# Fitting a nanobody to ribosomal protein uS9

A surface that mixes charged side chains, exposed backbone and oily groups poses a chemical problem: a binder must cover the oily parts while replacing the hydrogen bonds that the polar parts make with water. This site on the target, small ribosomal subunit protein uS9, is such a surface, and the binder is a nanobody.

Target sequence: MKKNNYDYNATGRRKSSSSRVFIKKGNGNISINKKNIDIFFSRKIYCSMITKPLELIKMNNKLDLYITVKGGGTSGQAGAIRHGITRVLIKYDNLFRKDLKKAGFITRDDRKVERKKVGLKKARRSPQFSKR

Starting nanobody: QLQLVESGGGLVQAGGSLRLSCTASGRAFYMGWFRQGPGKEREFVALISFNSGITYYADSVKGRFTISRDNAKNTLYLQMNSLKSEDTAVYYCAAALSNIDDIYDLPYWGKGTRVTVSS

Structure prediction before any mutation:
Amino acid sequence: MKKNNYDYNATGRRKSSSSRVFIKKGNGNISINKKNIDIFFSRKIYCSMITKPLELIKMNNKLDLYITVKGGGTSGQAGAIRHGITRVLIKYDNLFRKDLKKAGFITRDDRKVERKKVGLKKARRSPQFSKR
Amino acid sequence: QLQLVESGGGLVQAGGSLRLSCTASGRAFYMGWFRQGPGKEREFVALISFNSGITYYADSVKGRFTISRDNAKNTLYLQMNSLKSEDTAVYYCAAALSNIDDIYDLPYWGKGTRVTVSS
Repeated sequence: MKKNNYDYNATGRRKSSSSRVFIKKGNGNISINKKNIDIFFSRKIYCSMITKPLELIKMNNKLDLYITVKGGGTSGQAGAIRHGITRVLIKYDNLFRKDLKKAGFITRDDRKVERKKVGLKKARRSPQFSKR
Repeated sequence: QLQLVESGGGLVQAGGSLRLSCTASGRAFYMGWFRQGPGKEREFVALISFNSGITYYADSVKGRFTISRDNAKNTLYLQMNSLKSEDTAVYYCAAALSNIDDIYDLPYWGKGTRVTVSS
């Protein structure tokens, strides 16, 4: 996958899960570990959870997302992805920060603040999605 | 190094409309409008991101004012409808060249254009 076709990227974390989210202007396609989001997550609740930040700022049909995720379980992976999406949207346009914060997608985390000074640590996992 | 030139201000009766323009000397990432009424502090009016196209408005102008852009001309517009006497102010165009963190503290400013709304 050629990353030079994507304009912005960010990482996300939740429990033992980590994600890397790449975005470009597009039509709303979301790929997770080379699978469509609906194939990667069998439960619709995780798909809805992940797309909420995009829907809130009305960018869900204007961006294509390429996502890799590893570590942890399904719930943690969905959380890591949503966190990564939130962070990359802010990199795309800081104007989104106010709405994303009001909706609770940007939470102040003492570990994140300490990471700006010292470093928030990373738990590493090699998550496997057996199909596609 | 970014120059901003406003135009379109003037005298208008309450309930009327005006369209302000602001031409930038180069491409901006954010552009917006601020205003300062008589004896008041400068206040935010509206902002648009040239990167995303998303807009923000102050509550006092929502539904009455529309911010828009012409990327080819590096020009920002503010369509002001249903004007009220409290909209009387000097309107300033402001801009940033990058995705700055504080979008309400923009580094480049025009000289302003006066809008007077008579009752």

Every structure and binding effect described here is computed, not measured. Numbering runs sequentially along each chain rather than following an antibody scheme.

The site centers on target Asp93, in a short turn between helices, with Tyr92 before it and Asn94, Leu95 and Phe96 after it. All changes are in the binder, in or near its binding loops, CDR1 to CDR3. Each design is made from and compared with the working design, the best so far.

## Serine 49 to threonine, isoleucine 100 to leucine

Problem: Ser49 in CDR2 hydrogen-bonds to target Asp93, and the backbone of Ile100 in CDR3 to target Asn94. Does the threonine and leucine version outperform the working design?

Solution: No, it is predicted to underperform badly, and no reliable pose emerges. Threonine keeps the hydroxyl, but its extra methyl may crowd Asp93. The leucine could also be responsible.

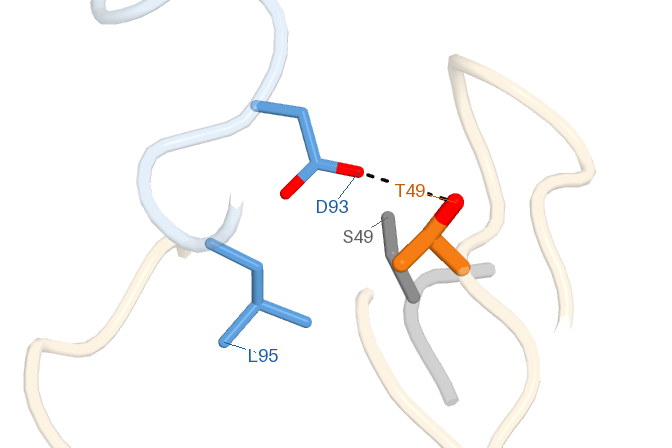
Serine 49 to threonine near target Asp93 and Leu95, with the old side chain gray, the new one orange and target residues blue. These views use one predicted model apiece and draw its polar contacts as dashes; the text counts only contacts that most of the models share.

## Leucine 47 to tryptophan, aspartate 101 to histidine

Problem: Leu47, on the strand entering CDR2, grazes target Leu95. Asp101 in CDR3 hydrogen-bonds to target Asn94. Evaluate the effect of these changes on affinity.

Solution: Predicted affinity decreases. The binder's placement is uncertain, so contacts offer no explanation, though tryptophan may be too bulky here.

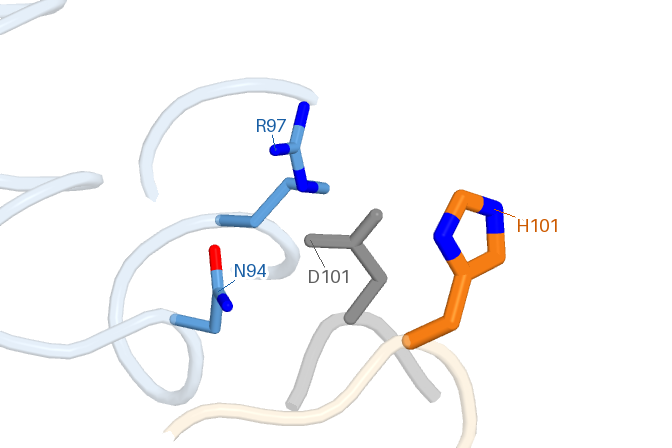
Aspartate 101 to histidine, laid onto the earlier pose, with target Asn94 and Arg97.

## Leucine 47 to tyrosine, serine 52 to lysine

Problem: Leu47 lies at the edge of target Leu95, while Ser52 in CDR2 hydrogen-bonds to target Asp93 and nestles against it, Tyr92 and Phe96. Do these changes leave the target held more firmly?

Solution: No, much less firmly in the prediction, with no dependable pose. Lysine could attract aspartate, but it probably cannot fit where serine does.

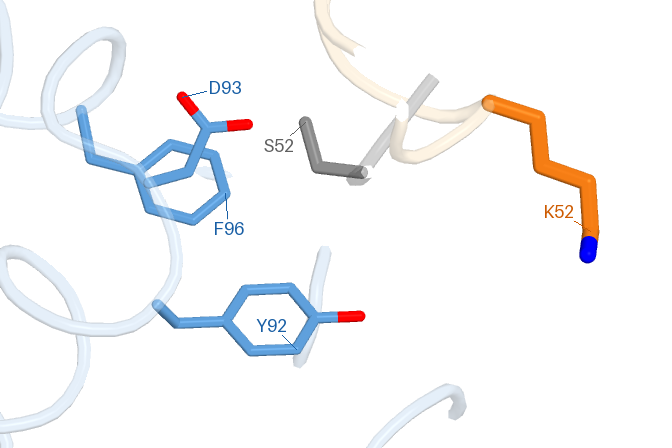
Serine 52 to lysine, laid onto the earlier pose, with target Tyr92, Asp93 and Phe96.

## Tyrosine 30 to phenylalanine, leucine 47 to glutamate

Problem: Tyr30 in CDR1 hydrogen-bonds to target Asp93 and the backbone of Asn94 and Leu95. Leu47 brushes that same leucine. Say whether these changes affect binding.

Solution: They seem to: modelled binding weakens sharply, and the pose is unresolved. Phenylalanine lacks the hydroxyl behind those bonds, and glutamate puts charge near an oily residue. Either could account for the loss.

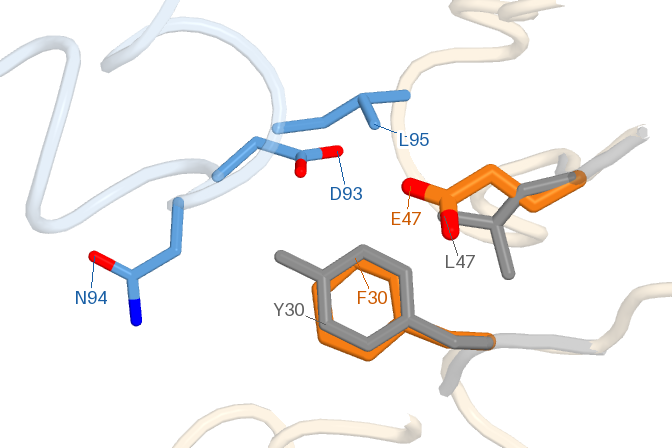
Tyrosine 30 to phenylalanine and leucine 47 to glutamate, laid onto the earlier pose, with target Asp93, Asn94 and Leu95.

## Isoleucine 100 to tyrosine, aspartate 101 to leucine

Problem: Both original residues hydrogen-bond to target Asn94, Ile100 through its backbone. Explain briefly how replacing them alters binding.

Solution: Predicted binding stays about as it is, so the working design stands. The pose shifts, Tyr100 skims target Asn94, and Leu101 lightly meets Asn94, Arg97 and Lys117. Both original bonds go, along with bonds from binder Asn99 to Asn94, suggesting that this particular network is replaceable.

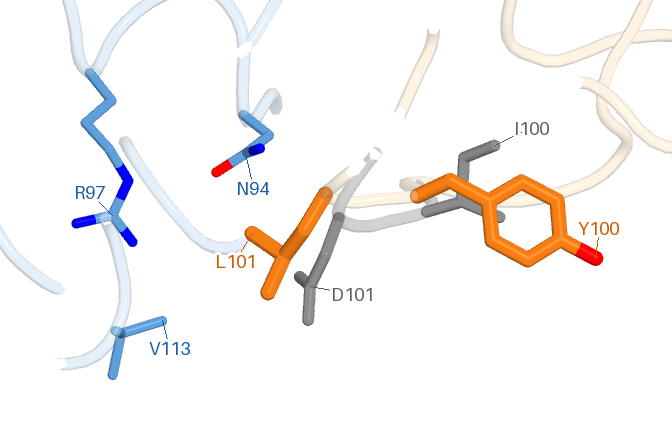
Aspartate 101 to leucine and isoleucine 100 to tyrosine, with the old binder laid onto the new pose beside target Asn94, Arg97 and Val113.

## Leucine 47 to lysine, tyrosine 56 to phenylalanine

Problem: Leu47 only just reaches target Leu95. Tyr56, on the strand leaving CDR2, rests on Leu95 and hydrogen-bonds to its backbone and to target Asp99. What do these changes do to affinity?

Solution: They reduce the expected affinity and leave no trustworthy pose. The missing hydroxyl or the new charge near Leu95 may be the cause.

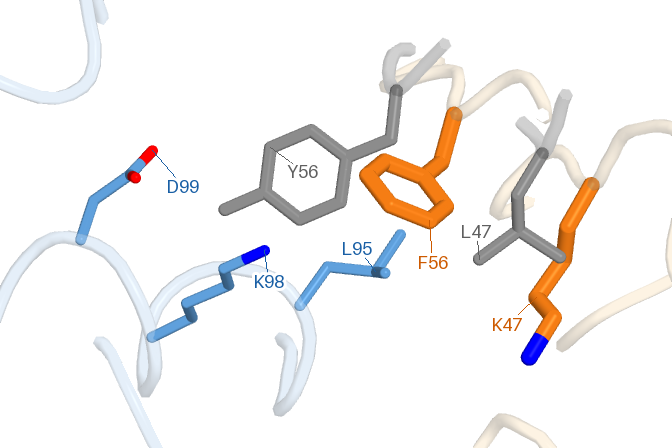
Tyrosine 56 to phenylalanine and leucine 47 to lysine, with target Leu95, Lys98 and Asp99.

## Isoleucine 54 to methionine, aspartate 101 to phenylalanine

Problem: Ile54 in CDR2 lies against target Leu95 and Phe96, and Asp101 hydrogen-bonds to target Asn94. Does the changed binder outperform the working design?

Solution: Yes, it is predicted to, and it becomes the working design. Met54 keeps the same partners, while Phe101 trades the hydrogen bond for packing against target Arg97, Glu114 and Val118. The added packing plausibly outweighs that loss and the loss of binder Tyr56's bond to target Asp99, although methionine may share the credit.

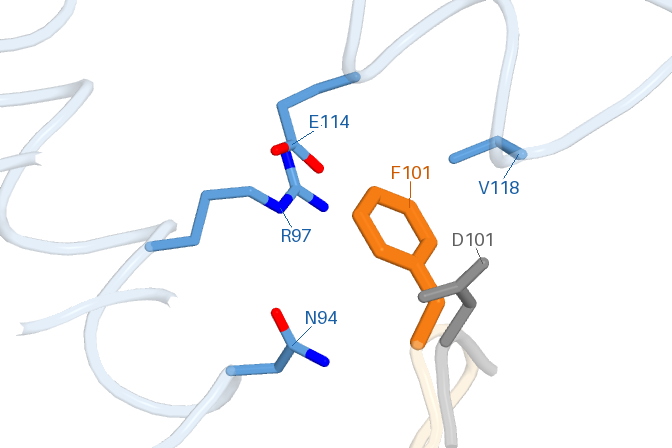
Aspartate 101 to phenylalanine, with the old binder laid onto the new pose beside target Asn94, Arg97, Glu114 and Val118.

## Serine 49 to tyrosine, tyrosine 104 to aspartate

Problem: Ser49 hydrogen-bonds to target Asp93, and Tyr104 in CDR3 leans on target Phe129. Evaluate the effect of these changes on affinity.

Solution: Computed affinity decreases steeply, with no convincing pose. Tyrosine probably overfills the space beside Asp93, and aspartate gives up an aromatic contact.

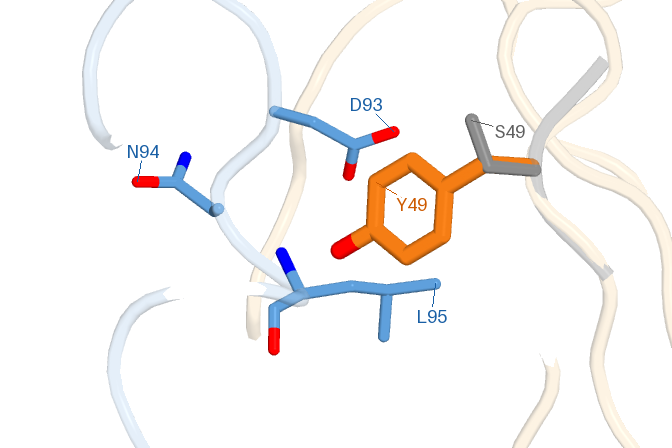
Serine 49 to tyrosine, laid onto the earlier pose, with target Asp93, Asn94 and Leu95.

## Asparagine 51 to arginine, isoleucine 103 to valine

Problem: Asn51 in CDR2 touches and hydrogen-bonds to target Tyr92. Ile103 in CDR3 sits against target Leu95. Do these changes leave the target held more firmly?

Solution: No, about as firmly in the prediction, and neither is kept. In a shifted pose, Arg51 retains Tyr92 and adds packing and a hydrogen bond with target Tyr8. Val103 meets target Asn94 and Leu95, and binder Tyr56 regains its bond to Asp99. The contacts do not explain why these additions bring no benefit.

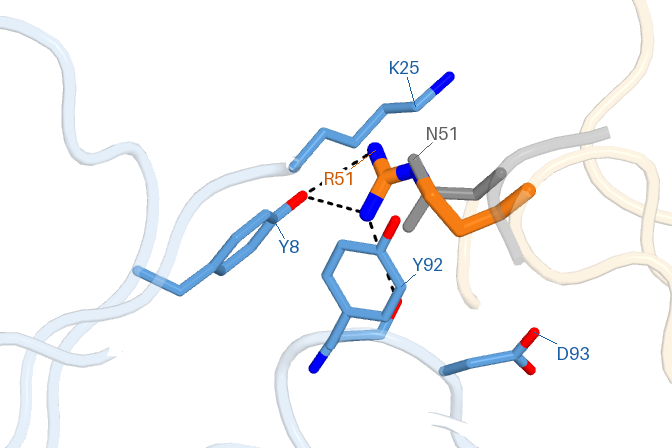
Asparagine 51 to arginine, with target Tyr8, Lys25, Tyr92 and Asp93.

## Serine 52 to phenylalanine, asparagine 99 to alanine

Problem: Ser52 hydrogen-bonds to target Asp93 and touches Phe96. Asn99 in CDR3 bonds to target Asn94 and the backbone of Lys91. Say whether these changes affect binding.

Solution: They seem to: predicted binding weakens greatly, and the binder cannot be placed reliably. Neither new side chain can form those hydrogen bonds, which likely leaves polar groups around the turn without partners.

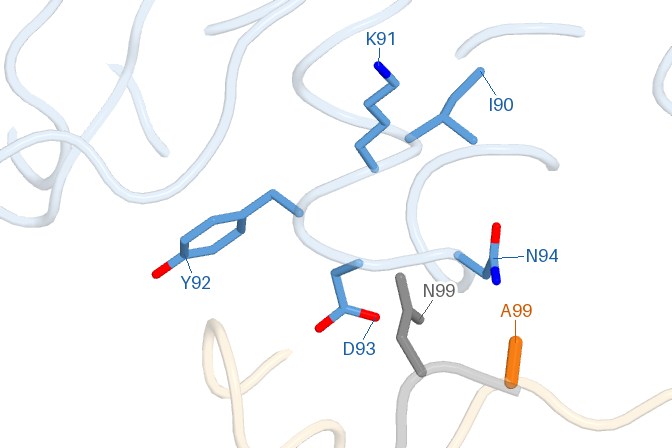
Asparagine 99 to alanine, laid onto the earlier pose, with target Ile90 through Asn94.

## Asparagine 99 to tyrosine, phenylalanine 101 to glycine

Problem: Asn99 bonds to the target backbone at Lys91 and Asn94, while Phe101 covers target Arg97, Glu114 and Val118. Explain briefly how these changes alter binding.

Solution: They severely erode modelled binding, leaving no clear pose. Tyrosine probably cannot reproduce the amide's bonds, and glycine removes the ring and may loosen the loop.

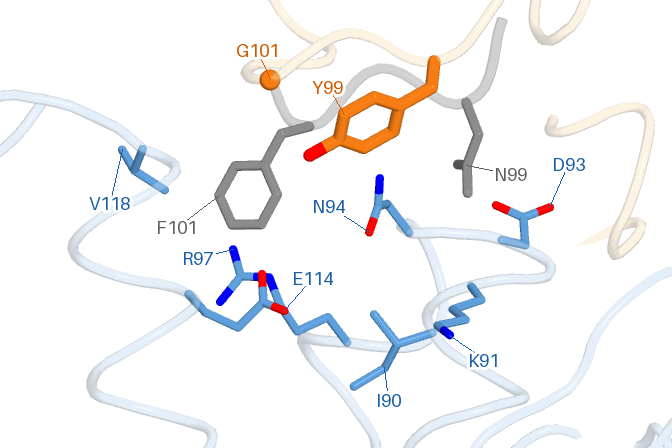
Asparagine 99 to tyrosine and phenylalanine 101 to glycine, laid onto the earlier pose, with target residues including Lys91, Asn94, Arg97 and Val118.

## Asparagine 51 to isoleucine, asparagine 99 to glutamine

Problem: Asn51 hydrogen-bonds to target Tyr92 through both backbone and side chain. Asn99 bonds to target Lys91 and Asn94 and touches Asp93. What do these changes do to affinity?

Solution: They raise predicted affinity greatly, and both enter the working design. The pose shifts. Ile51 keeps the backbone bond and lies against target Tyr92 and Asp93, while Gln99 bonds to the backbone of Lys91, Tyr92 and Asn94. Binder Ile100 gains packing and a backbone-to-backbone bond with target Leu95, and Phe101 now touches Asn94.

In exchange, binder Tyr30 loses its bond to Asn94, Met54 leaves Leu95, and Tyr56 leaves target Lys98. The longer amide may let CDR3 settle more favorably, but neither change is tested alone.

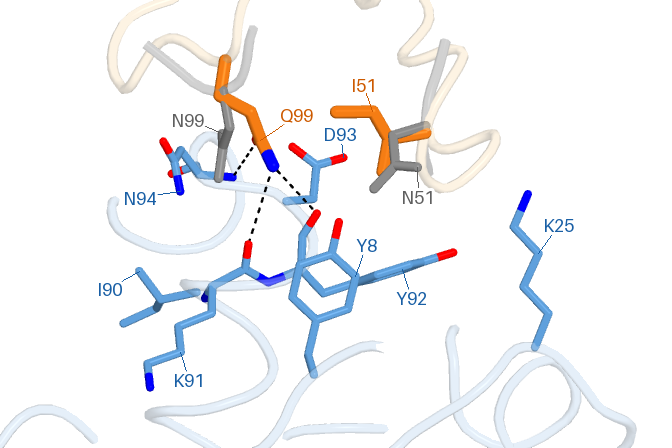
Asparagine 99 to glutamine and asparagine 51 to isoleucine, with target Tyr8, Lys25 and Ile90 through Asn94.

## Tyrosine 56 to phenylalanine, phenylalanine 101 to tryptophan

Problem: Tyr56 now rests on target Leu95, and Phe101 on target Asn94 and Arg97. Does a binder with these altered rings outperform the working design?

Solution: No, it is predicted to underperform. Phe56 still meets Leu95, and Trp101 adds target Ile90 and Lys117, but the pose shifts and binder Ile100 loses its backbone bond to Leu95. The larger ring may push CDR3 out of alignment, though the lost hydroxyl could also matter.

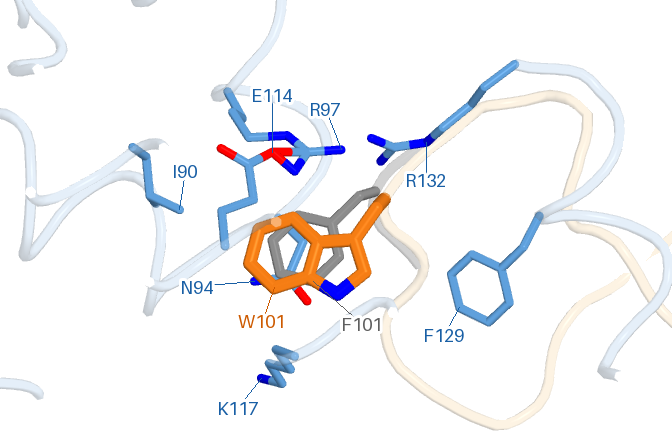
Phenylalanine 101 to tryptophan, with the old binder laid onto the new pose beside target residues including Ile90, Asn94, Arg97 and Lys117.

## Serine 49 to glycine, methionine 54 to leucine

Problem: Ser49 still hydrogen-bonds to target Asp93, and Met54 now lies against target Ile57, Lys58 and Phe96. Evaluate the effect of these changes on affinity.

Solution: Expected affinity decreases sharply, and no credible pose remains. Glycine removes a hydroxyl that probably helps anchor Asp93, and branched leucine may lack methionine's reach.

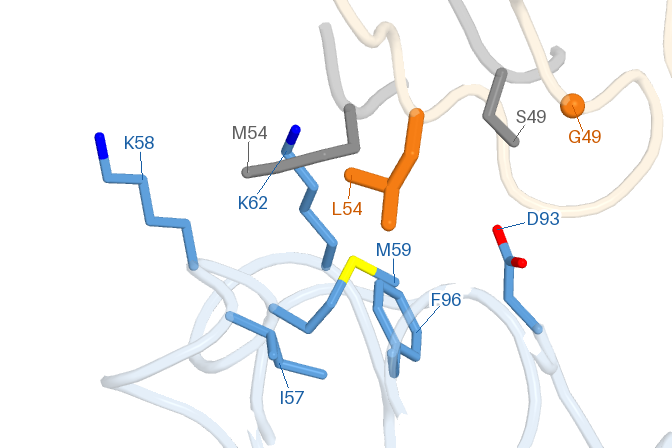
Methionine 54 to leucine and serine 49 to glycine, with target residues including Ile57, Lys58, Asp93 and Phe96.

## Serine 49 to histidine, glutamine 99 to tyrosine

Problem: Ser49 bonds to target Asp93, and Gln99 to the target backbone on either side of it. Do these changes leave the target held more firmly?

Solution: No, far less firmly in the prediction, with the pose left uncertain. Both rings can hydrogen-bond, but they are probably too bulky and rigid to do so in the same places.

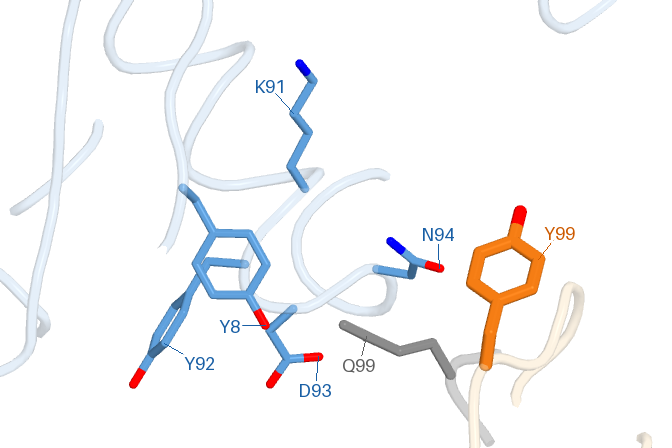
Glutamine 99 to tyrosine, laid onto the earlier pose, with target Tyr8 and Lys91 through Asn94.

## Glutamine 99 to asparagine, phenylalanine 101 to aspartate

Problem: Gln99 bonds to the backbone of target Lys91, Tyr92 and Asn94, and Phe101 touches target Asn94 and Arg97. Say whether restoring the starting residues affects binding.

Solution: It seems to: modelled binding weakens. In a shifted pose, Asn99 misses Lys91, Asp101 hydrogen-bonds to Asn94 but leaves Arg97, and binder Ile100 loses its backbone bond to Leu95. Ile51 is still present, so it apparently cannot sustain that bond by itself.

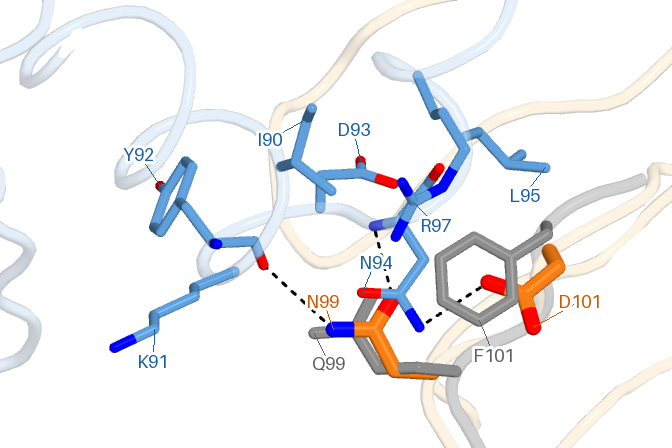
Glutamine 99 to asparagine and phenylalanine 101 to aspartate, with target Ile90 through Leu95 and Arg97.

## What this target wants from a binder

The best design carries asparagine 51 to isoleucine, isoleucine 54 to methionine, asparagine 99 to glutamine and aspartate 101 to phenylalanine. It is predicted to bind far better than the start, with a confidently modelled interface.

Final nanobody: QLQLVESGGGLVQAGGSLRLSCTASGRAFYMGWFRQGPGKEREFVALISFISGMTYYADSVKGRFTISRDNAKNTLYLQMNSLKSEDTAVYYCAAALSQIFDIYDLPYWGKGTRVTVSS

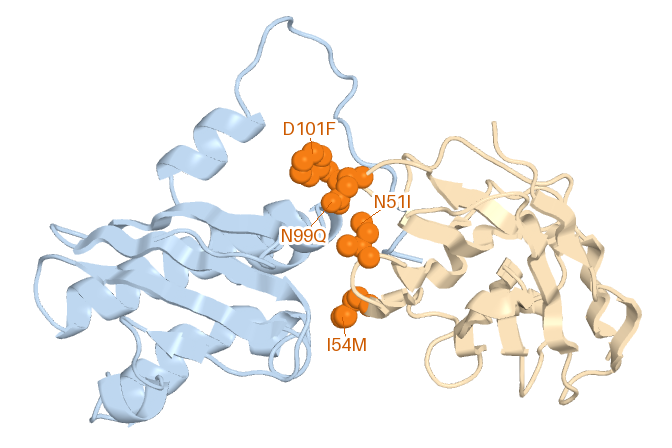
The whole final complex, with the target pale blue, the binder pale orange and side chains that differ from the start as orange spheres.

Because the changes come in pairs, preferences at single positions are inferences. The predictions favor surrounding target Asp93 with hydroxyls from binder Tyr30, Ser49 and Ser52. They favor an amide at 99 to engage the neighboring target backbone, best as glutamine alongside isoleucine at 51.

Around this polar center, they favor hydrophobic packing: binder Tyr56, Ile100 and Ile103 against target Leu95, a flexible Met54 against Phe96, and Phe101 against Arg97. The backbone bond between Ile100 and Leu95 appears worth protecting.

The predictions argue against replacing either serine, putting alanine or tyrosine at 99, stripping the hydroxyl from Tyr30 or Tyr56, or adding bulk or charge at 47. Extra contacts, such as those of Arg51 or Trp101, do not by themselves promise stronger predicted binding.